Changes to a minibinder against an ArsR family transcriptional regulator

Target, an ArsR family transcriptional regulator: MGEYQLDSVLSAVADPTRRAILDRLRVSDARVTELAREFPISLNSTSKHIKVLERAQLVHRHVRGRDHVLSLRAEALGDAVAWMTQYREFWEQRLAALEAFVLAGDPEAGDPEAGDGRADDAAPPSSPDDAPKGAAR

Starting binder: MSEAEAAELLREAEGFARLMRKHFDLAEGDPGLYAILAPMEPTYLRALRVIRMARRYQRRMERRRARSQ

Here is the predicted structure of the unmutated complex.
Amino acid sequence: MGEYQLDSVLSAVADPTRRAILDRLRVSDARVTELAREFPISLNSTSKHIKVLERAQLVHRHVRGRDHVLSLRAEALGDAVAWMTQYREFWEQRLAALEAFVLAGDPEAGDPEAGDGRADDAAPPSSPDDAPKGAAR
Amino acid sequence: MSEAEAAELLREAEGFARLMRKHFDLAEGDPGLYAILAPMEPTYLRALRVIRMARRYQRRMERRRARSQ
């Protein structure tokens, strides 16, 4: 479980054409050549997109005679959603632990108004005025 | 956890935040991709906040050690 798997799935679906290919395969299986005709892309580009989807395990290639037929891996979509949910929960737990550690050692670290980064550097300020004076003309 | 373990966890959280930033940046102007990423967004925003807190903590501890020497 981890960052690599999430990156692989998210990278696979980051391209609008790959999402459109997945949507098309939800309707029915398709040959690679059929996808190349249905989308405004070359056969080479179609093949590259399919390899990305195969590596992410979102598409399965099945040979029928001389035809390479592509199908959506229905379980893979459910697995990908569950896997992303597990990854989110994994990070929620780790971030909570880090936050608890920091707050135990420095309770003011959680206060967005604490202003810690520049307080030691500042010269004593002049008294702040309430509002800007009229603009110089 | 130990200070060493917290420092390692912070580095790992920074890696997580970089990964999320990469994908949320790609989703800019792409509602379809954003919809896919949206469940991760609260955790990503939490990571940014916790990273900021942890970096502030580390700077304070470094200053304390320097003054003790």

All structures and effects on binding described here were computed, not measured.

Design 1. R56N replaced a second-helix arginine that hydrogen-bonded to the backbone of target Ala109. Should the change be adopted, the target is predicted to be held about as tightly. Asn56 found no steady partner, which suggested that the bond contributed little. The starting binder remained the parent.

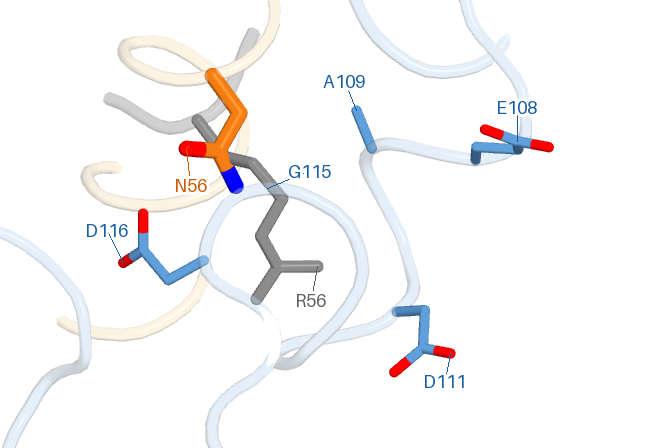
R56N near target Glu108, Ala109 and Asp111, with the old side chain gray, the new one orange and target residues blue. Each close-up shows one of several predicted models, with close polar atoms joined by dashes; the text follows the consensus of the predictions, so the two can differ.

Design 2. L10M altered a first-helix leucine that only grazed target Leu98. The predicted effect on binding was a probable wash. Methionine made the same marginal contact, so either hydrophobic side chain appeared adequate. The parent was retained.

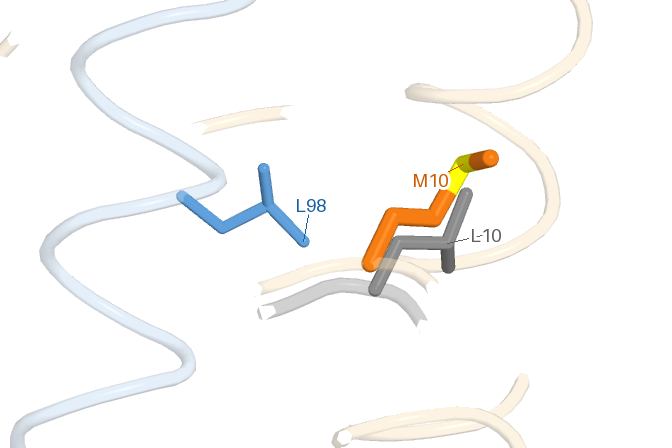
L10M beside target Leu98.

Design 3. T43H replaced a second-helix threonine that lay against target Trp91 and Glu92 and hydrogen-bonded to the latter. The change was expected to weaken the complex. His43 touched target Arg88 and Glu92 but lost the tryptophan contact and the hydrogen bond, and binder Arg46 lost its salt bridge to Glu92. The ring probably fitted poorly where a small hydroxyl-bearing side chain had served. It was set aside.

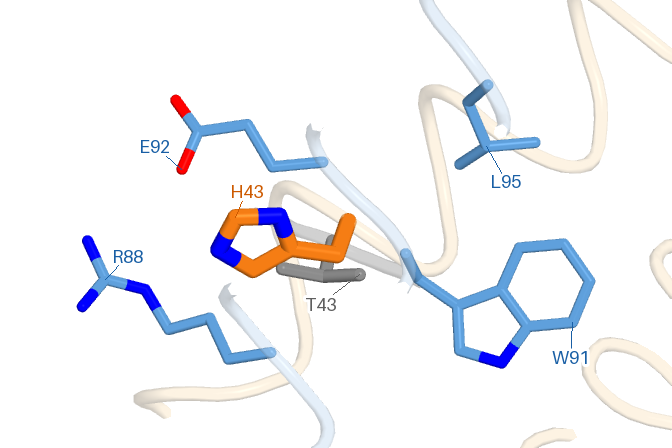
T43H with target Arg88, Trp91, Glu92 and Leu95.

Design 4. F16W+M40V+R46V altered both helices. Phe16 had touched target Tyr87 and Trp91, and Met40 target Tyr87 and Arg88, while Arg46 had formed salt bridges with target Glu92 and Glu99 and rested on Leu95 and Ala96. With these changes, the target would be held more weakly, according to the prediction. Trp16 kept its aromatic partners, but Val40 reached only target Met84, Val46 only Leu95, and the binder shifted. Shorter side chains and lost salt bridges were plausible causes, though their effects could not be separated. The parent stood.

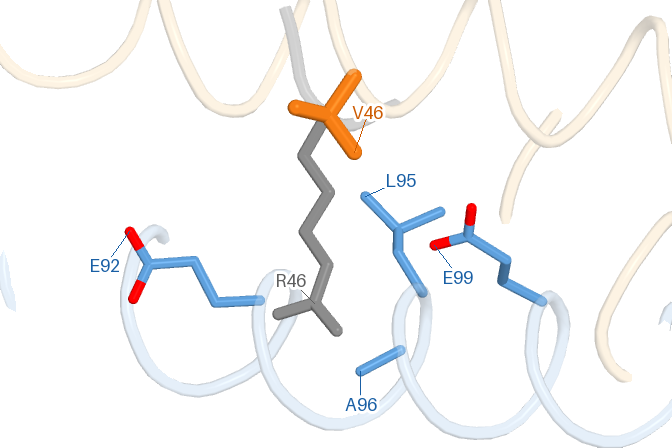
R46V with target Glu92, Leu95, Ala96 and Glu99.

Design 5. R46K+M53V+Y57Q ran along the second helix. Arg46 had paired with target Glu92 and Glu99, Met53 had spanned target Glu99, Val102, Leu103, Ala109 and Gly110, and Tyr57 had covered target Phe101, Val102, Gly105 and Asp106. The computed verdict was little change in binding. Lys46 kept the Glu92 bridge, Val53 still reached Leu103, Ala109 and Gly110, and Gln57 met Val102, Asp106 and Ala109. This end of the interface seemed tolerant of smaller residues, although a new bridge from binder Arg60 to target Glu108 may have offset some losses. The changes were not kept.

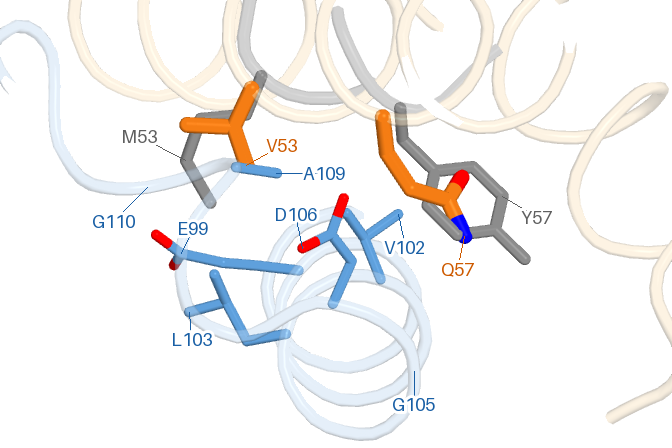
M53V+Y57Q among target Glu99, Val102, Leu103, Asp106 and Ala109.

Design 6. L26K replaced a leucine late in the first helix that had no steady contact with the target. The change was expected to strengthen the complex. Lys26 brushed target Ser11 and Ala14, and binder His23 gained a contact with Ser11, though it had also done so in designs that brought no benefit. These light contacts hardly explained the result; a charged side chain may simply have suited the edge of the interface. This design became the parent.

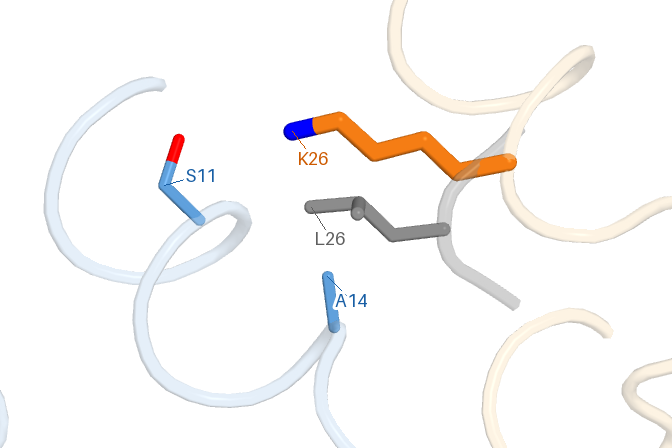
L26K beside target Ser11 and Ala14.

Design 7. E12A removed a first-helix glutamate that leaned on target Trp91 and formed a salt bridge with Arg94. Should alanine be adopted, the modelled hold on the target would stay about the same. Ala12 still touched Trp91, as binder Leu9 now did too. The salt bridge appeared dispensable, as ion pairs exposed to water often are. The parent was unchanged.

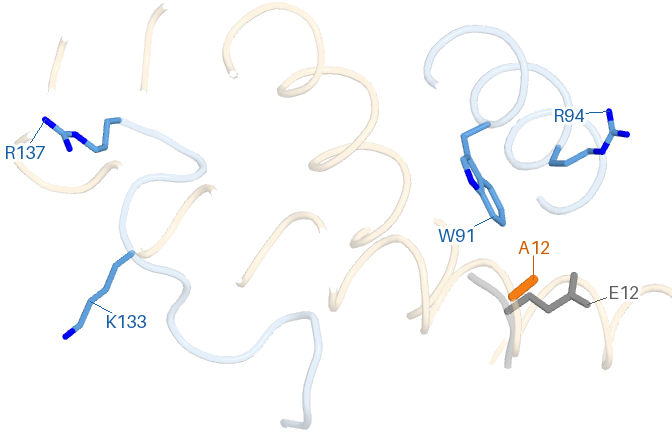
E12A with target Trp91 and Arg94.

Design 8. E12D+H23L+T43V altered three polar residues. Glu12 had met target Trp91 and Arg94, His23 had hydrogen-bonded to target Asp7 and touched Leu10 and Ser11, and Thr43 had touched target Trp91 and hydrogen-bonded to Glu92. The prediction was a probable impairment of binding. Asp12 preserved its contacts, whereas Leu23 and Val43 stayed against the target but could not form the hydrogen bonds. The binder shifted, and its Lys22 lost a salt bridge to Asp7. The missing polar contacts were the likeliest cause, but no change was isolated, and none was kept.

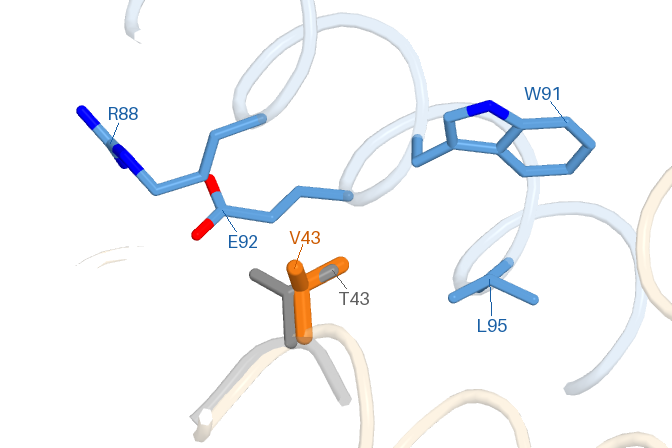
T43V with target Arg88, Trp91, Glu92 and Leu95.

Design 9. L19F replaced a first-helix leucine that rested against target Glu3 and Asp7. A stronger complex was expected. Phe19 kept those partners and also reached target Leu6 and Tyr87, while binder Lys26 gained a hydrogen bond to target Ser11. The larger ring probably filled hydrophobic space between the target's N-terminal helix and the helix bearing Tyr87, outweighing small losses elsewhere. The new parent carried L19F+L26K.

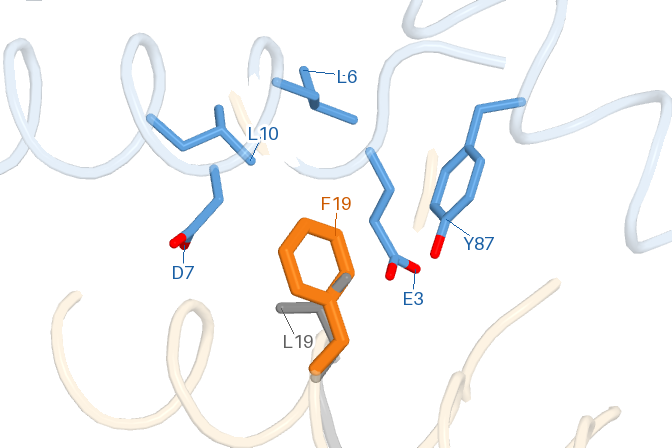
L19F among target Glu3, Leu6, Asp7, Leu10 and Tyr87.

Design 10. R46K, now alone, replaced the arginine that bridged target Glu92 and Glu99 and lay across Leu95 and Ala96. With lysine there, the target was predicted to be held equally tightly. Lys46 retained the Glu92 bridge and the Leu95 contact, so its predecessor's reach to Glu99 and Ala96 seemed unnecessary. The parent kept its arginine.

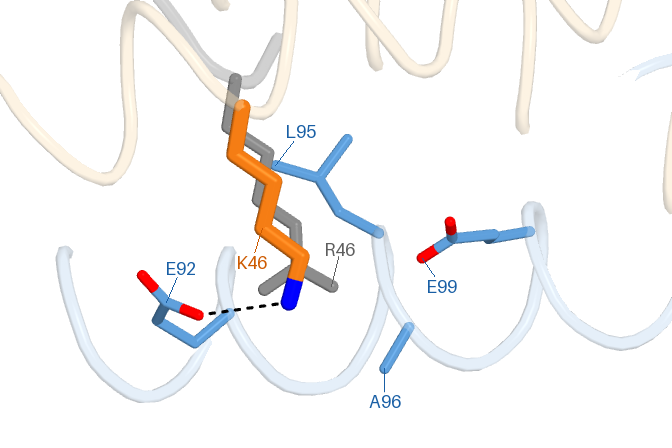
R46K with target Glu92, Leu95, Ala96 and Glu99.

Design 11. E14Q+R56I+R60F removed three charges. Glu14 had no steady target contact, Arg56 in this parent hydrogen-bonded to the backbone of target Asp111 and Ala114, and Arg60 formed a salt bridge with target Asp106. The computed outcome was again no appreciable change in binding. Gln14 stayed clear of the target, Ile56 touched Ala109, and Phe60 lay against Asp106. Polar bonds to this loop-rich part of the target apparently counted for little. The parent was retained.

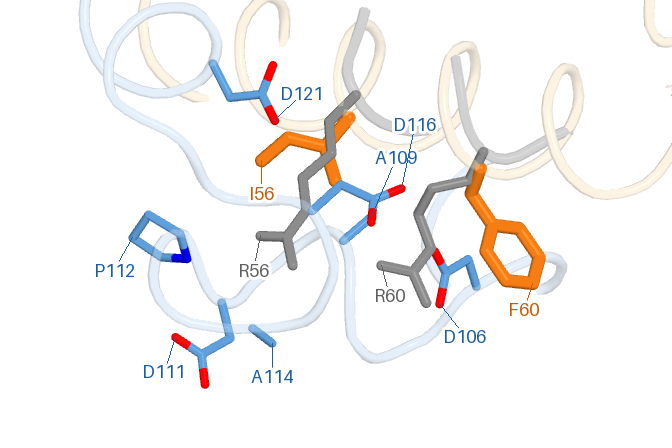
R56I+R60F near target Asp106, Ala109, Asp111 and Ala114.

Design 12. H23D replaced the first-helix histidine that hydrogen-bonded to target Asp7 and lay against both Asp7 and Leu10. The change was expected to weaken the complex greatly. Asp23 placed a negative charge close to Asp7 and preserved none of these interactions, and binder Lys26 lost its bond to target Ser11. Repulsion probably compounded the loss of a hydrogen bond and of close packing. The change was discarded.

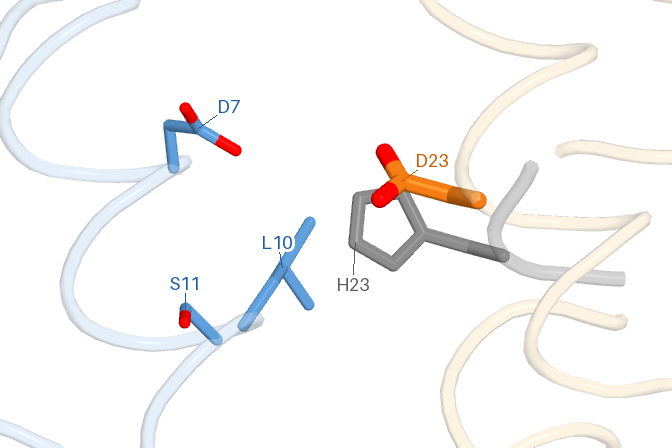
H23D facing target Asp7, Leu10 and Ser11.

Design 13. R59M altered an arginine late in the second helix that only skimmed target Asp120. Were it adopted, the predicted grip on the target would be much the same. Met59 made an equally faint contact with target Ala122, suggesting that the position was peripheral. The parent stood.

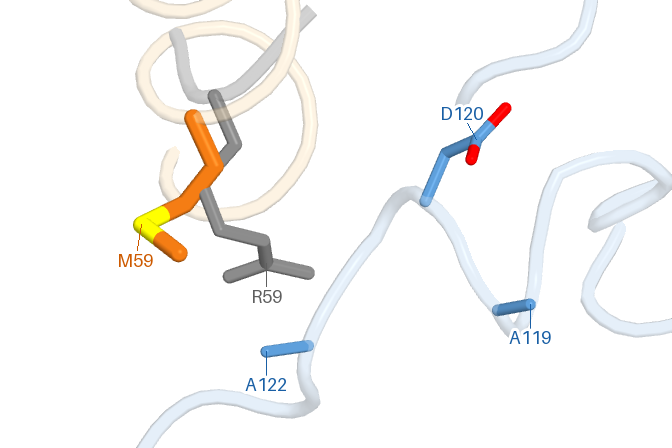
R59M near target Ala119, Asp120 and Ala122.

Design 14. D30Y+R46M+R56Y replaced Asp30, in the loop between the binder's helices, which formed a salt bridge with target Arg19; Arg46, which paired with target Glu92 and Glu99; and Arg56, which bonded to the backbone of target Asp111 and Ala114. The predicted result was a severe impairment of binding. Tyr30 lay against target Pro16 and Arg19, Met46 against Leu95 and Ala96, and Tyr56 against Ala109, and the binder shifted. Since position 56 had tolerated other residues, the lost salt bridges at 30 and 46 were the stronger suspects, though tyrosine's bulk could not be excluded. None of the changes was kept.

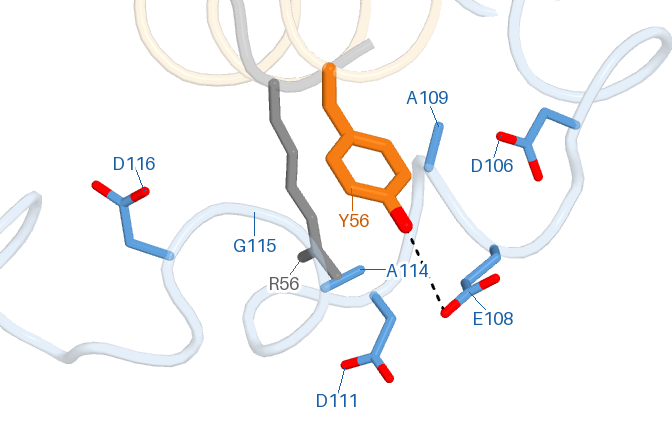
R56Y near target Ala109, Asp111, Ala114 and Gly115.

Design 15. E8A+E12D+H23L lay within the first helix. Glu8 had no steady target contact, Glu12 met target Trp91 and Arg94, and His23 met target Asp7 and Leu10. A much weaker complex was expected. Ala8 remained out of contact and Asp12 kept its partners, but Leu23 touched only Leu10. A new salt bridge from binder Lys26 to Asp7 evidently did not compensate. Loss of the histidine's hydrogen bond was the likeliest cause, in keeping with designs 8 and 12, although leucine was never tested alone. The parent was retained.

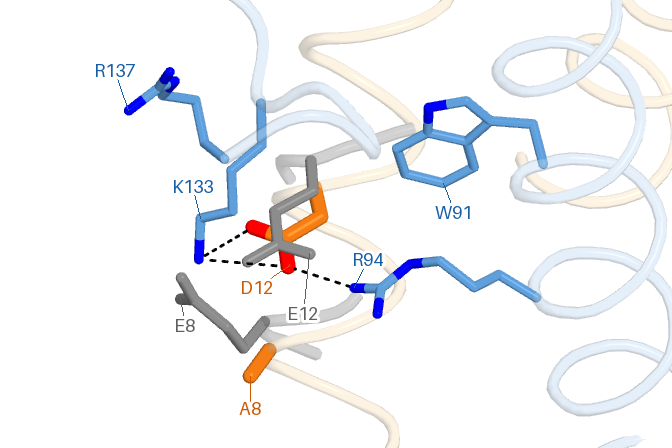
E8A+E12D with target Trp91 and Arg94.

Design 16. R21Y+M40W+T43W introduced three aromatic residues. Arg21 had no steady target contact, Met40 lay against target Tyr87 and Arg88, and Thr43 touched target Trp91 and hydrogen-bonded to Glu92. Should these be adopted, the target is predicted to be held far more weakly. Tyr21 found no partner, Trp40 met target Met84 and Arg88, and Trp43 met Arg88, Trp91 and Glu92 without the hydrogen bond. The binder shifted, its Phe19 lost touch with Tyr87, and its Arg46 lost the Glu92 bridge. Together the tryptophans probably crowded the middle of the interface. The design was set aside.

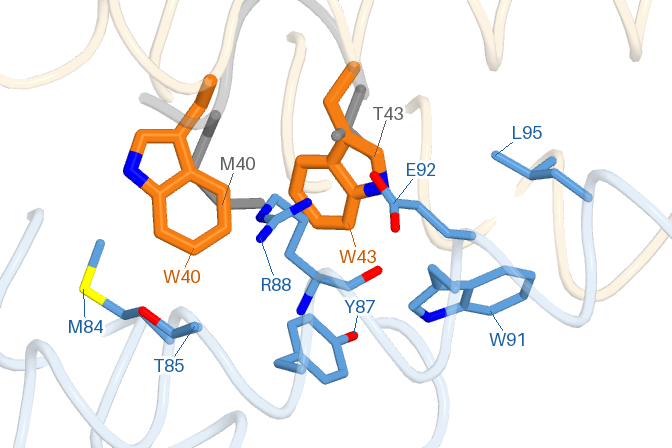
M40W+T43W among target Met84, Tyr87, Arg88, Trp91 and Glu92.

Design 17. L33F+Y34F+R46K altered the second helix. Leu33 had touched target Val13 and Ala14, Tyr34 had no steady target contact, and Arg46 had paired with target Glu92 and Glu99. The prediction was a probable improvement in binding. Phe33 extended the hydrophobic contact to target Leu10, Phe34 stayed clear of the target, and Lys46 kept Glu92 and Leu95. Because R46K alone had been neutral, fuller packing by Phe33 was the most plausible explanation, although it could not be separated from an indirect effect of Phe34. All three changes were carried forward.

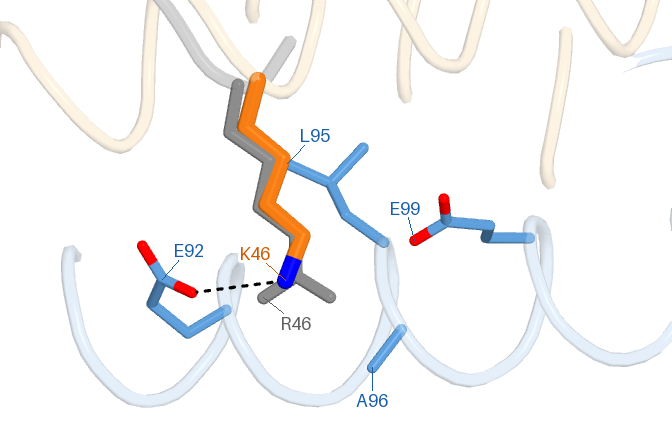
R46K beside target Glu92, Leu95, Ala96 and Glu99.

Design 17 was the best overall. It carried L19F+L26K+L33F+Y34F+R46K and was predicted to bind far better than the starting binder, with a confidently modelled interface.

Final binder: MSEAEAAELLREAEGFARFMRKHFDKAEGDPGFFAILAPMEPTYLKALRVIRMARRYQRRMERRRARSQ

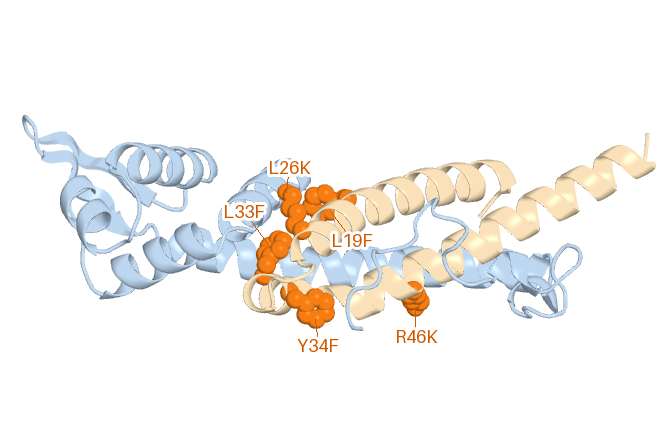
The final complex, with the target pale blue, the binder pale orange and side chains that differ from the start as orange spheres.

The predictions favored a binder that covered the hydrophobic faces of the target's helices. Phenylalanine suited binder position 19, between target Leu6 and Tyr87, and probably position 33, over target Leu10, Val13 and Ala14. Binder Phe16 and Met40 lay against the target stretch from Met84 to Trp91, and binder Leu9, Ala47 and Val50 continued the surface along target Leu95 and Leu98, though none of these was tested singly.

Among polar residues, the predictions favored histidine at binder position 23 to hydrogen-bond with target Asp7, lysine at 26 beside target Ser11, and the small threonine at 43 to bond with target Glu92. Arginine or lysine served at 46, also facing Glu92, and Asp30 opposite target Arg19 seemed worth keeping; the evidence for needing either charge came only from combined changes. Binder positions 10, 12, 53, 56, 57, 59 and 60 showed room for variation. The predictions argued most clearly against a negative charge at 23 and bulk at 43, and more tentatively against tryptophan at 40 or hydrophobic replacements for the polar residues facing target Asp7, Arg19 and Glu92.